# Fitting a minibinder to a RelE/ParE family toxin

A tryptophan, large and flat, sits on a strand at this binding site, beside helices that mix nonpolar and charged side chains. The target is a type II toxin-antitoxin system RelE/ParE family toxin from a Bacteroidota bacterium, and the binder has 85 residues.

Target sequence: MEKEIIWSPRSKQTFAKVIEYLEQEWTEKEVFSFVAKVEKVLSLISTGNIKFRSSGRENVHEVLITKHNLLIYRIKPSHIELLRFYDTRQNPRKKKF

Starting binder: MSEEERKRYEKNKRIIDELLEKLRKGEITEEDLKKVDGSYDDPSFYFIPMYVGNRLFWILVRKGKVTIYYQEDGKYFAESAPLKQ

This is the structural model for those sequences.
């Protein structure tokens, strides 16, 4: 049974920041590619068949969307909560959970 | 499918169909976006994920433009229009 994906306010904000970066420094094609990769990862997470690397807190996991973009999410009994996206190259201090 | 899941599917299907229709006519407004996500407050950058069953529609608002990304029959689509004032 697939779990519902819930986007926290922080995950929406940080996702938009990634899109802004891609649009400014790259092309619309890169935006489409990123969105498609996010969709695939969310589908995998929602099935519950795959758990990605633990992020150091109970039921909190992290997964690379691309080489440079990490998604942090939490597994709850009834849903998956997306916590944040960020660029792994530019600000390691923002990886705080 | 449970009765709750069916009702949510039908509601979200209606909402996204209406959003796409308005977007294609150039009639989509901030009020339309607030109906989907009551926390919407920033026409410079905002993102609204919307599920219709297991399908994800990506509503991205940037610089007063709305883009809806979605997959249909294995193909990716993006449709855009400026927000109507």
């Amino acid at each position: 049974m697939e779990k519902e994906i819930i986007w926290s306010p922080r995950s929406k904000q940080t996702f938009a920041k990634v899109i802004e970066y891609l649009e400014q420094e790259w092309t619309e094609k890169e935006v489409f590619s990123f969105v498609a990769k996010v969709e695939k990862v969310l589908s995998l997470i929602s099935t519950g068949n795959i758990k990605f690397r633990s992020s150091g807190r109970e039921n909190v996991h992290e997964v690379l969307i691309t080489k440079h973009n990490l998604l942090i999410y939490r597994i709850k009994p009834s849903h998956i909560e997306l916590l944040r996206f960020y660029d792994t190259r530019q600000n390691p201090r923002k990886k705080k959970f | 499918m449970s009765e709750e899941e069916r009702k949510r599917y039908e509601k979200n299907k209606r909402i996204i169909d209406e959003l796409l229709e308005k977007l294609r006519k150039g009639e989509i407004t901030e009020e339309d976006l607030k109906k989907v996500d009551g926390s919407y407050d920033d026409p410079s950058f905002y993102f609204i994920p919307m599920y219709v069953g297991n399908r994800l529609f990506w509503i991205l608002v940037r610089k007063g433009k709305v883009t809806i990304y979605y997959q249909e029959d294995g193909k990716y689509f993006a449709e855009s229009a400026p927000l109507k004032q």

Every structure and change in binding here comes from computer prediction, not from experiment. Each candidate mutates the best binder so far, called the template. The starting template has no reliably predicted position on the target.

## The binder's strands and outlying positions

Problem: What does Phe45→Met + Tyr69→Phe, in the binder's first and third strands, do?

Solution: Predicted binding is unchanged. Neither version docks convincingly, so there are no contacts to compare.

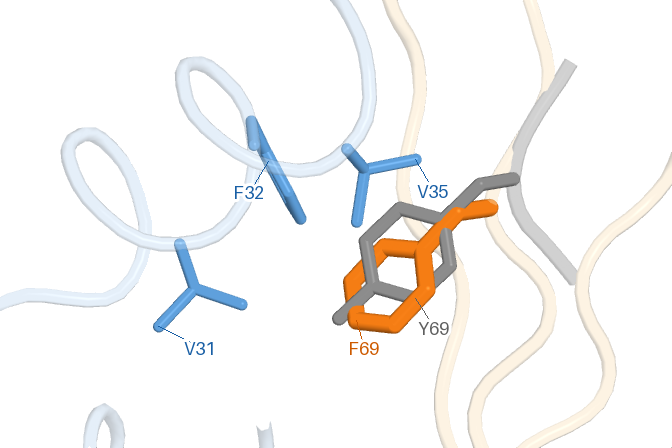
Tyr69→Phe with target Val31, Phe32 and Val35, showing the old side chain in gray, the new in orange and target residues in blue. Dashes in these pictures mark polar contacts in a single prediction; the text counts only contacts that most of the models share.

Problem: How does Trp58→His + Tyr76→Ile, in the second and fourth strands, compare?

Solution: Predicted affinity stays level. The binder's placement remains uncertain, so this says little about either position.

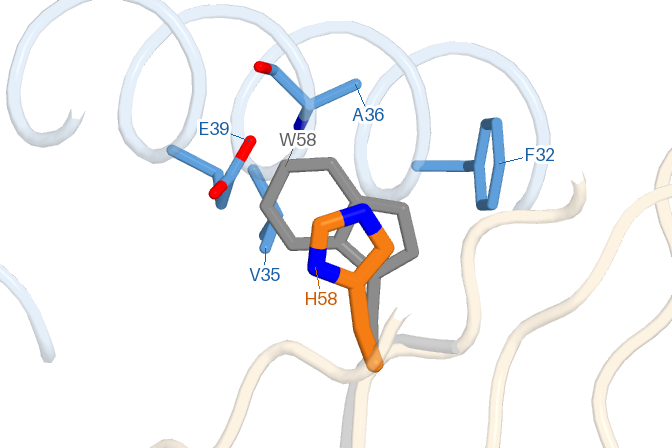
Trp58→His with target Phe32, Val35, Ala36 and Glu39, the old binder overlaid on the new pose.

Problem: What follows from Pro49→Val in the first strand?

Solution: Predicted binding is again unchanged. Valine makes no lasting contact with the target, and the starting design remains the template.

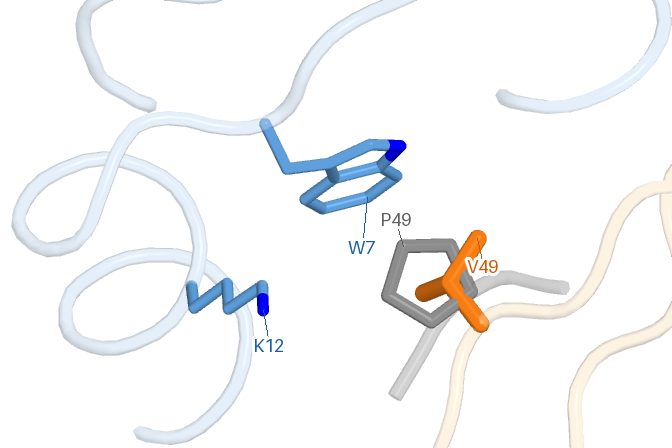
Pro49→Val with target Trp7 and Lys12.

Problem: What about Glu30→Lys + Ser39→Glu, in the second helix and a loop?

Solution: The pair is computed to be favorable and becomes the template. Neither new side chain touches the target steadily, so direct contacts do not explain the gain, and neither mutation can take sole credit.

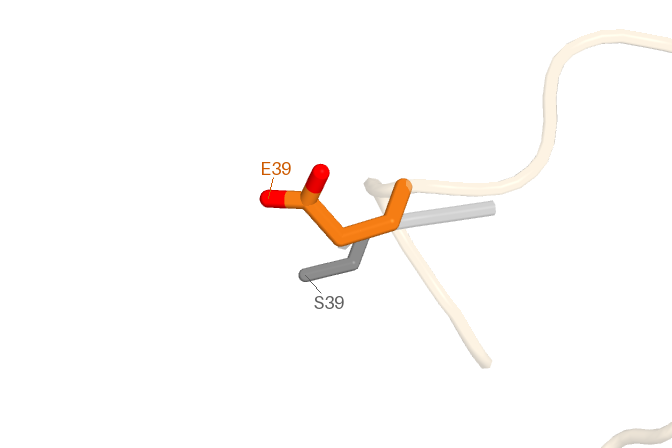
Ser39→Glu, with no target residue near enough to draw.

Problem: How does Arg8→Tyr in the first helix fare?

Solution: Predicted affinity falls. The arginine has no steady target contact, yet with tyrosine the docking becomes uncertain. The cause may be indirect.

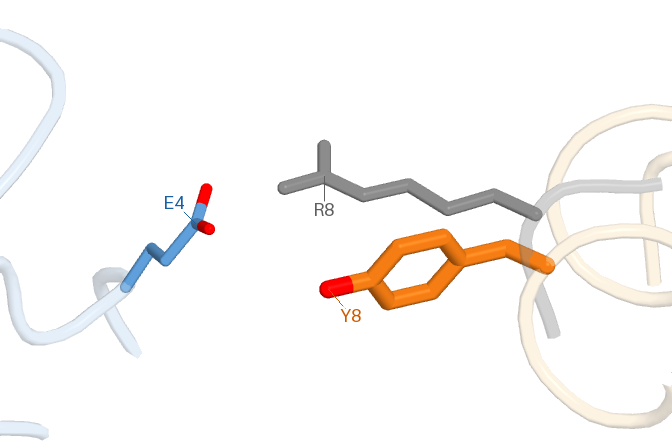
Arg8→Tyr with target Glu4.

## The second strand and its surroundings

Problem: What is the effect of Trp58→Asn in the second strand?

Solution: Predicted binding is sharply reduced. The binder's tryptophan lies against target Trp7, Phe15, Val35, Val38 and Glu39, and hydrogen-bonds to that glutamate. With asparagine, no reliable pose remains. A small polar amide probably suits this largely nonpolar patch poorly.

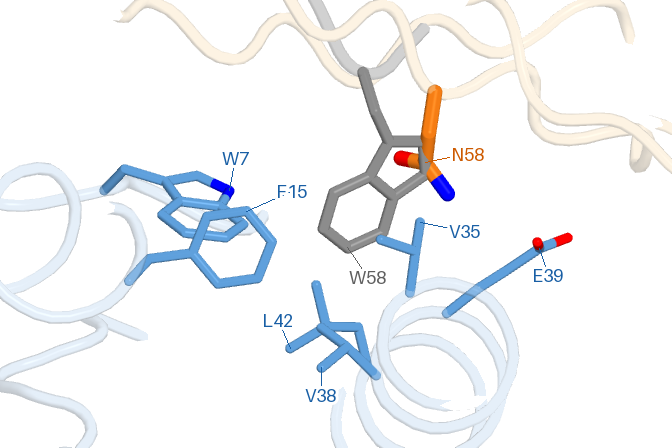
Trp58→Asn with target Trp7, Phe15, Val35, Val38, Glu39 and Leu42.

Problem: Does Lys63→Thr, in the loop after that strand, matter?

Solution: Predicted affinity holds steady. Lysine only grazes target Gln24 and threonine has no lasting contact, so little is at stake. The template keeps lysine.

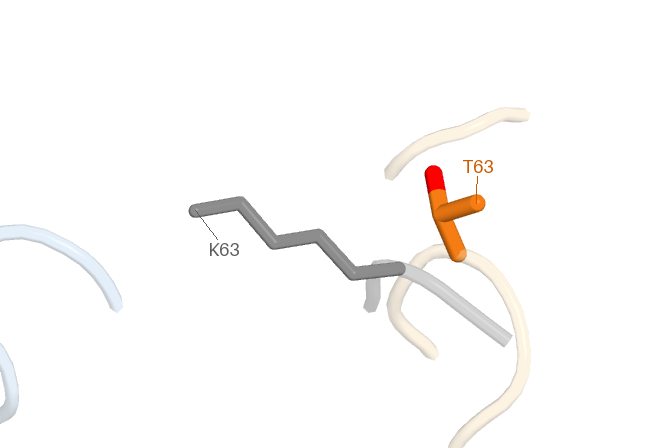
Lys63→Thr, the old binder overlaid on the new pose, with no target residue near enough to draw.

Problem: What happens with Trp58→Pro?

Solution: Predicted affinity rises, and proline enters the template. It covers less than tryptophan, keeping contact with target Phe15 and Val35. However, binder Arg55 gains a salt bridge to target Glu39, while binder Leu56 settles against target Trp7 and forms a backbone hydrogen bond to that same glutamate. Unlike asparagine, proline is nonpolar as well as small, so it may satisfy the patch while letting its neighbors approach.

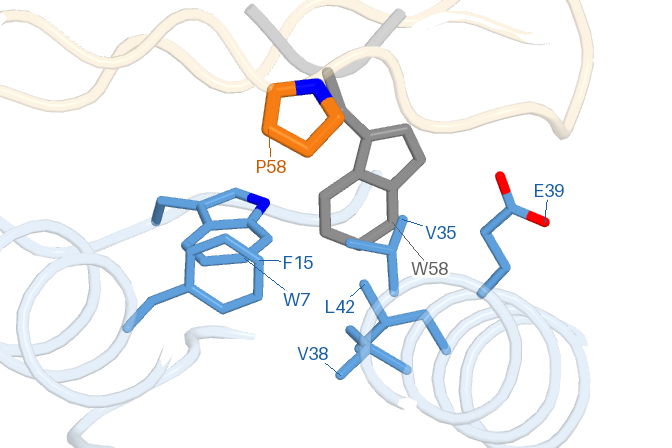
Trp58→Pro with target Trp7, Phe15, Val35, Val38, Glu39 and Leu42.

Problem: How does Arg62→Lys + Tyr76→Leu, in the second and fourth strands, perform?

Solution: This candidate is computed to be unfavorable. The salt bridge from binder position 62 moves from target Glu23 to Glu20. Leucine keeps the tyrosine's contact with target Phe32 but not Ala36, and binder Leu60 loses target Ile19. Thinner packing may be responsible, though the mutations cannot be separated.

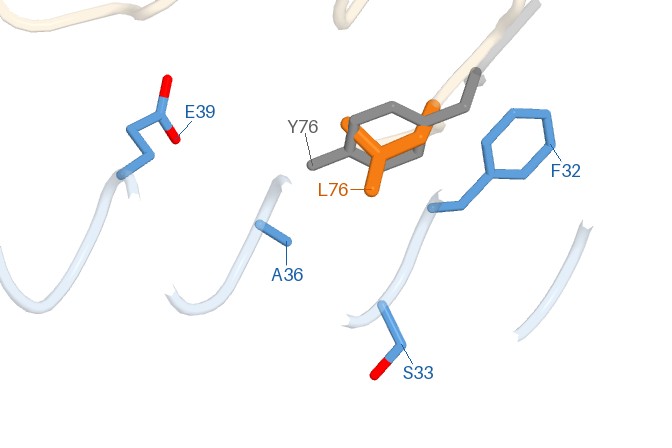
Tyr76→Leu with target Phe32, Ser33, Ala36 and Glu39.

## The first strand and the loop before it

Problem: What does Phe47→Met + Tyr51→Lys, both in the first strand, bring?

Solution: Predicted binding is greatly improved, and both mutations are carried forward. Like phenylalanine, methionine touches target Trp7 and Phe15. It also reaches Ala16 and trades packing on target Lys12 for a backbone-to-backbone hydrogen bond with it. Binder position 51 gives up its hydrogen bond to Trp7.

Elsewhere, binder Tyr46, Arg62 and Tyr69 gain packing on target Lys12, Glu20 and Glu23 respectively, while binder Phe45 and Ala78 lose target Ala16 and Phe32. Flexible methionine may let the sheet seat better, but the gain belongs to the pair.

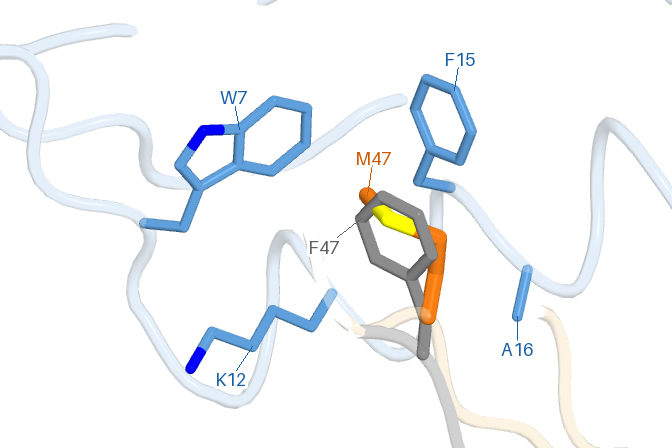
Phe47→Met with target Trp7, Lys12, Phe15 and Ala16.

Problem: What comes of Pro43→Ser in the preceding loop?

Solution: Predicted affinity rises, making this the template. Proline only brushes target Gln13 and serine has no steady contact, so a more flexible loop may be letting the strand shift. Binder Phe45 regains target Ala16. Binder Met47 now packs against target Lys12 but loses that backbone hydrogen bond and its Trp7 contact. Binder Tyr46 stops packing on Lys12, and binder Glu5 comes near the like-charged target Glu2.

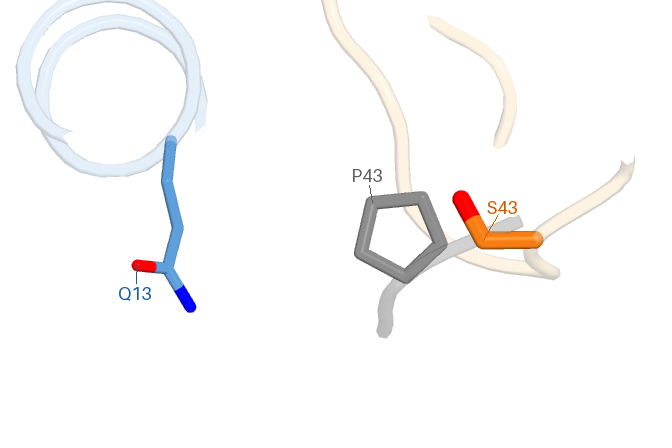
Pro43→Ser with target Gln13.

Problem: How does Tyr46→Trp + Met47→Asp, in the first strand, turn out?

Solution: The pair is computed to be strongly unfavorable. Tyrosine's hydrogen bond to target Lys12 disappears, as does methionine's packing on Lys12, Phe15 and Ala16, and neither replacement makes steady contact. Binder Glu39 loses its salt bridge to Lys12, and binder Phe45 and Pro49 also lose contacts. A charge facing nonpolar side chains is a plausible cause, but the bulky tryptophan may contribute.

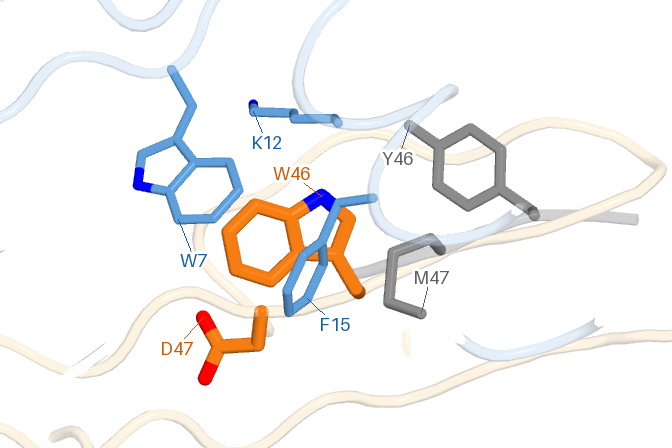
Tyr46→Trp + Met47→Asp with target Trp7, Lys12 and Phe15, the old binder overlaid on the new pose.

Problem: What does the loop mutation Asp37→Glu do?

Solution: Predicted binding is reduced. Both acids form a salt bridge with target Lys12, but with glutamate, binder Tyr46 loses its hydrogen bond to that lysine. The extra length may disturb the arrangement around it.

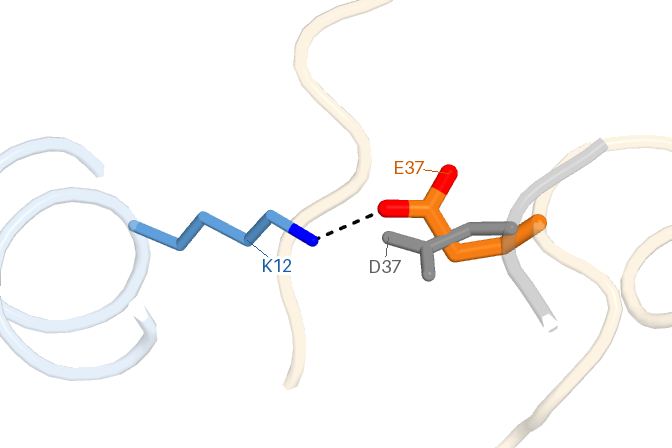
Asp37→Glu with target Lys12.

## Across the sheet

Problem: What results from Asp37→Ser + Tyr76→Leu, in that loop and the fourth strand?

Solution: Predicted affinity falls. Serine cannot form a salt bridge, and target Lys12 also loses its bonds to binder Glu39 and Tyr46. Leucine still touches target Phe32. Binder Arg62 gains a salt bridge to target Glu23, while binder Leu56 leaves target Val38. The broken network around Lys12 is a likely cause, although Leu76 appears in both this and an earlier unfavorable pair.

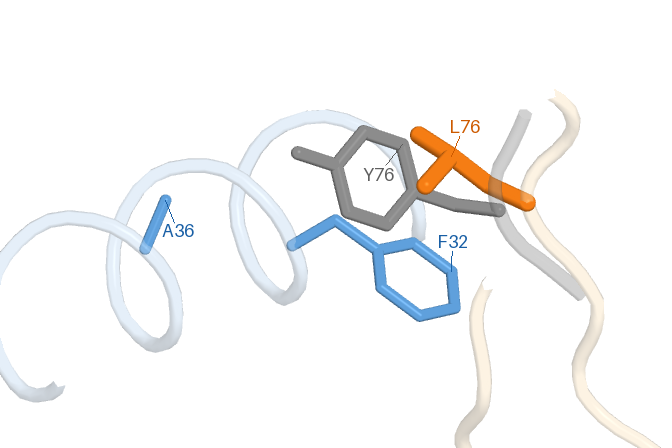
Tyr76→Leu with target Phe32 and Ala36.

Problem: How does Leu60→Tyr + Tyr76→Trp, in the second and fourth strands, compare?

Solution: Predicted binding is essentially unchanged, so the template stands. Leu60 only skims target Ala16, whereas tyrosine covers Ala16, Ile19, Glu20 and Glu23. Tryptophan extends from target Phe32 to Val35, Ala36 and Glu39. Yet binder Pro58 loses target Ile19, and binder Tyr46 loses its hydrogen bond, which may offset the added surface.

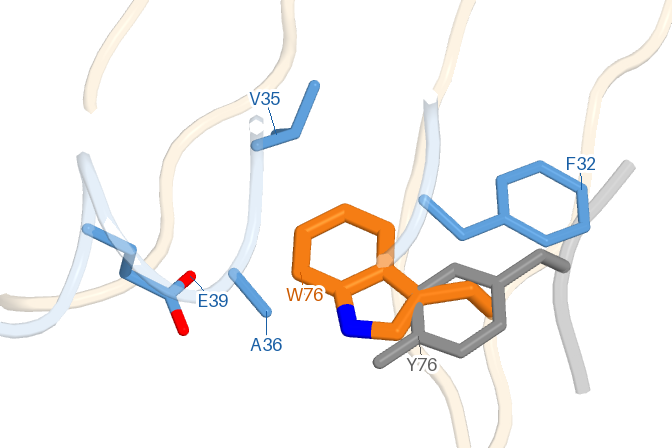
Tyr76→Trp with target Phe32, Val35, Ala36 and Glu39.

Problem: What is the effect of Tyr69→Leu in the third strand?

Solution: Predicted affinity falls steeply. Tyrosine lies across target Ile19, Glu23, Val31 and Phe32 and hydrogen-bonds to Glu23, whereas leucine reaches only Phe32. The ring's reach, its hydroxyl or both probably matter. The earlier phenylalanine, tried without a reliable pose, cannot settle which.

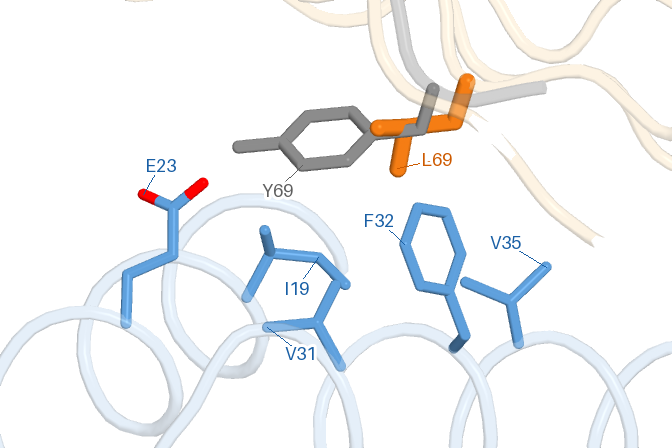
Tyr69→Leu with target Ile19, Glu23, Val31, Phe32 and Val35.

## What the target wants

The best design carries Glu30→Lys + Ser39→Glu + Pro43→Ser + Phe47→Met + Tyr51→Lys + Trp58→Pro. Its interface is confidently modelled, and its predicted binding is greatly improved over the start.

Final binder: MSEEERKRYEKNKRIIDELLEKLRKGEITKEDLKKVDGEYDDSSFYMIPMKVGNRLFPILVRKGKVTIYYQEDGKYFAESAPLKQ

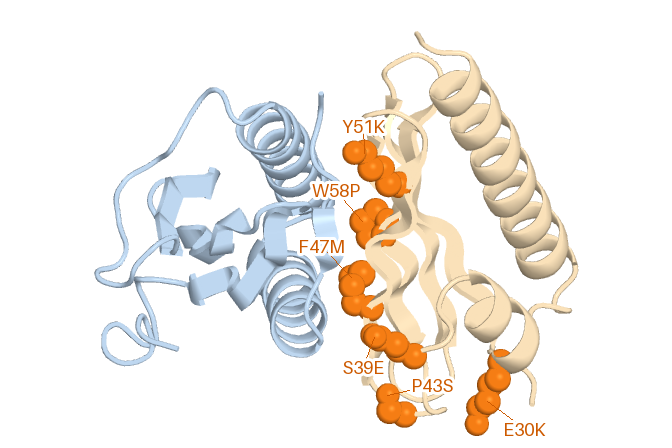
The whole final complex, with the target pale blue, the binder pale orange and side chains that differ from the start as orange spheres.

The predictions favor nonpolar side chains of modest size over target Trp7, Phe15 and Val35, supplied by binder Met47, Pro49, Leu56 and Pro58. Beside them, they favor tyrosine at binder position 69, spanning target Ile19, Val31 and Phe32 and bonding to Glu23. Binder Phe45 and Tyr76 add aromatic packing on target Ala16 and Phe32 respectively.

Charged target residues have complementary partners in the model. Target Lys12 pairs with binder Asp37, Glu39 and Tyr46, with the short acid preferred at 37. Target Glu39 pairs with binder Arg55, Gln71 and the Leu56 backbone, and target Glu20 with binder Arg62.

The predictions argue against asparagine at binder position 58, leucine at 69, glutamate at 37 and tyrosine at 8. Evidence from paired mutations also cautions against Trp46 with Asp47, and against Leu76 with either Lys62 or Ser37. Larger rings at 60 and 76 together add contact but no predicted affinity.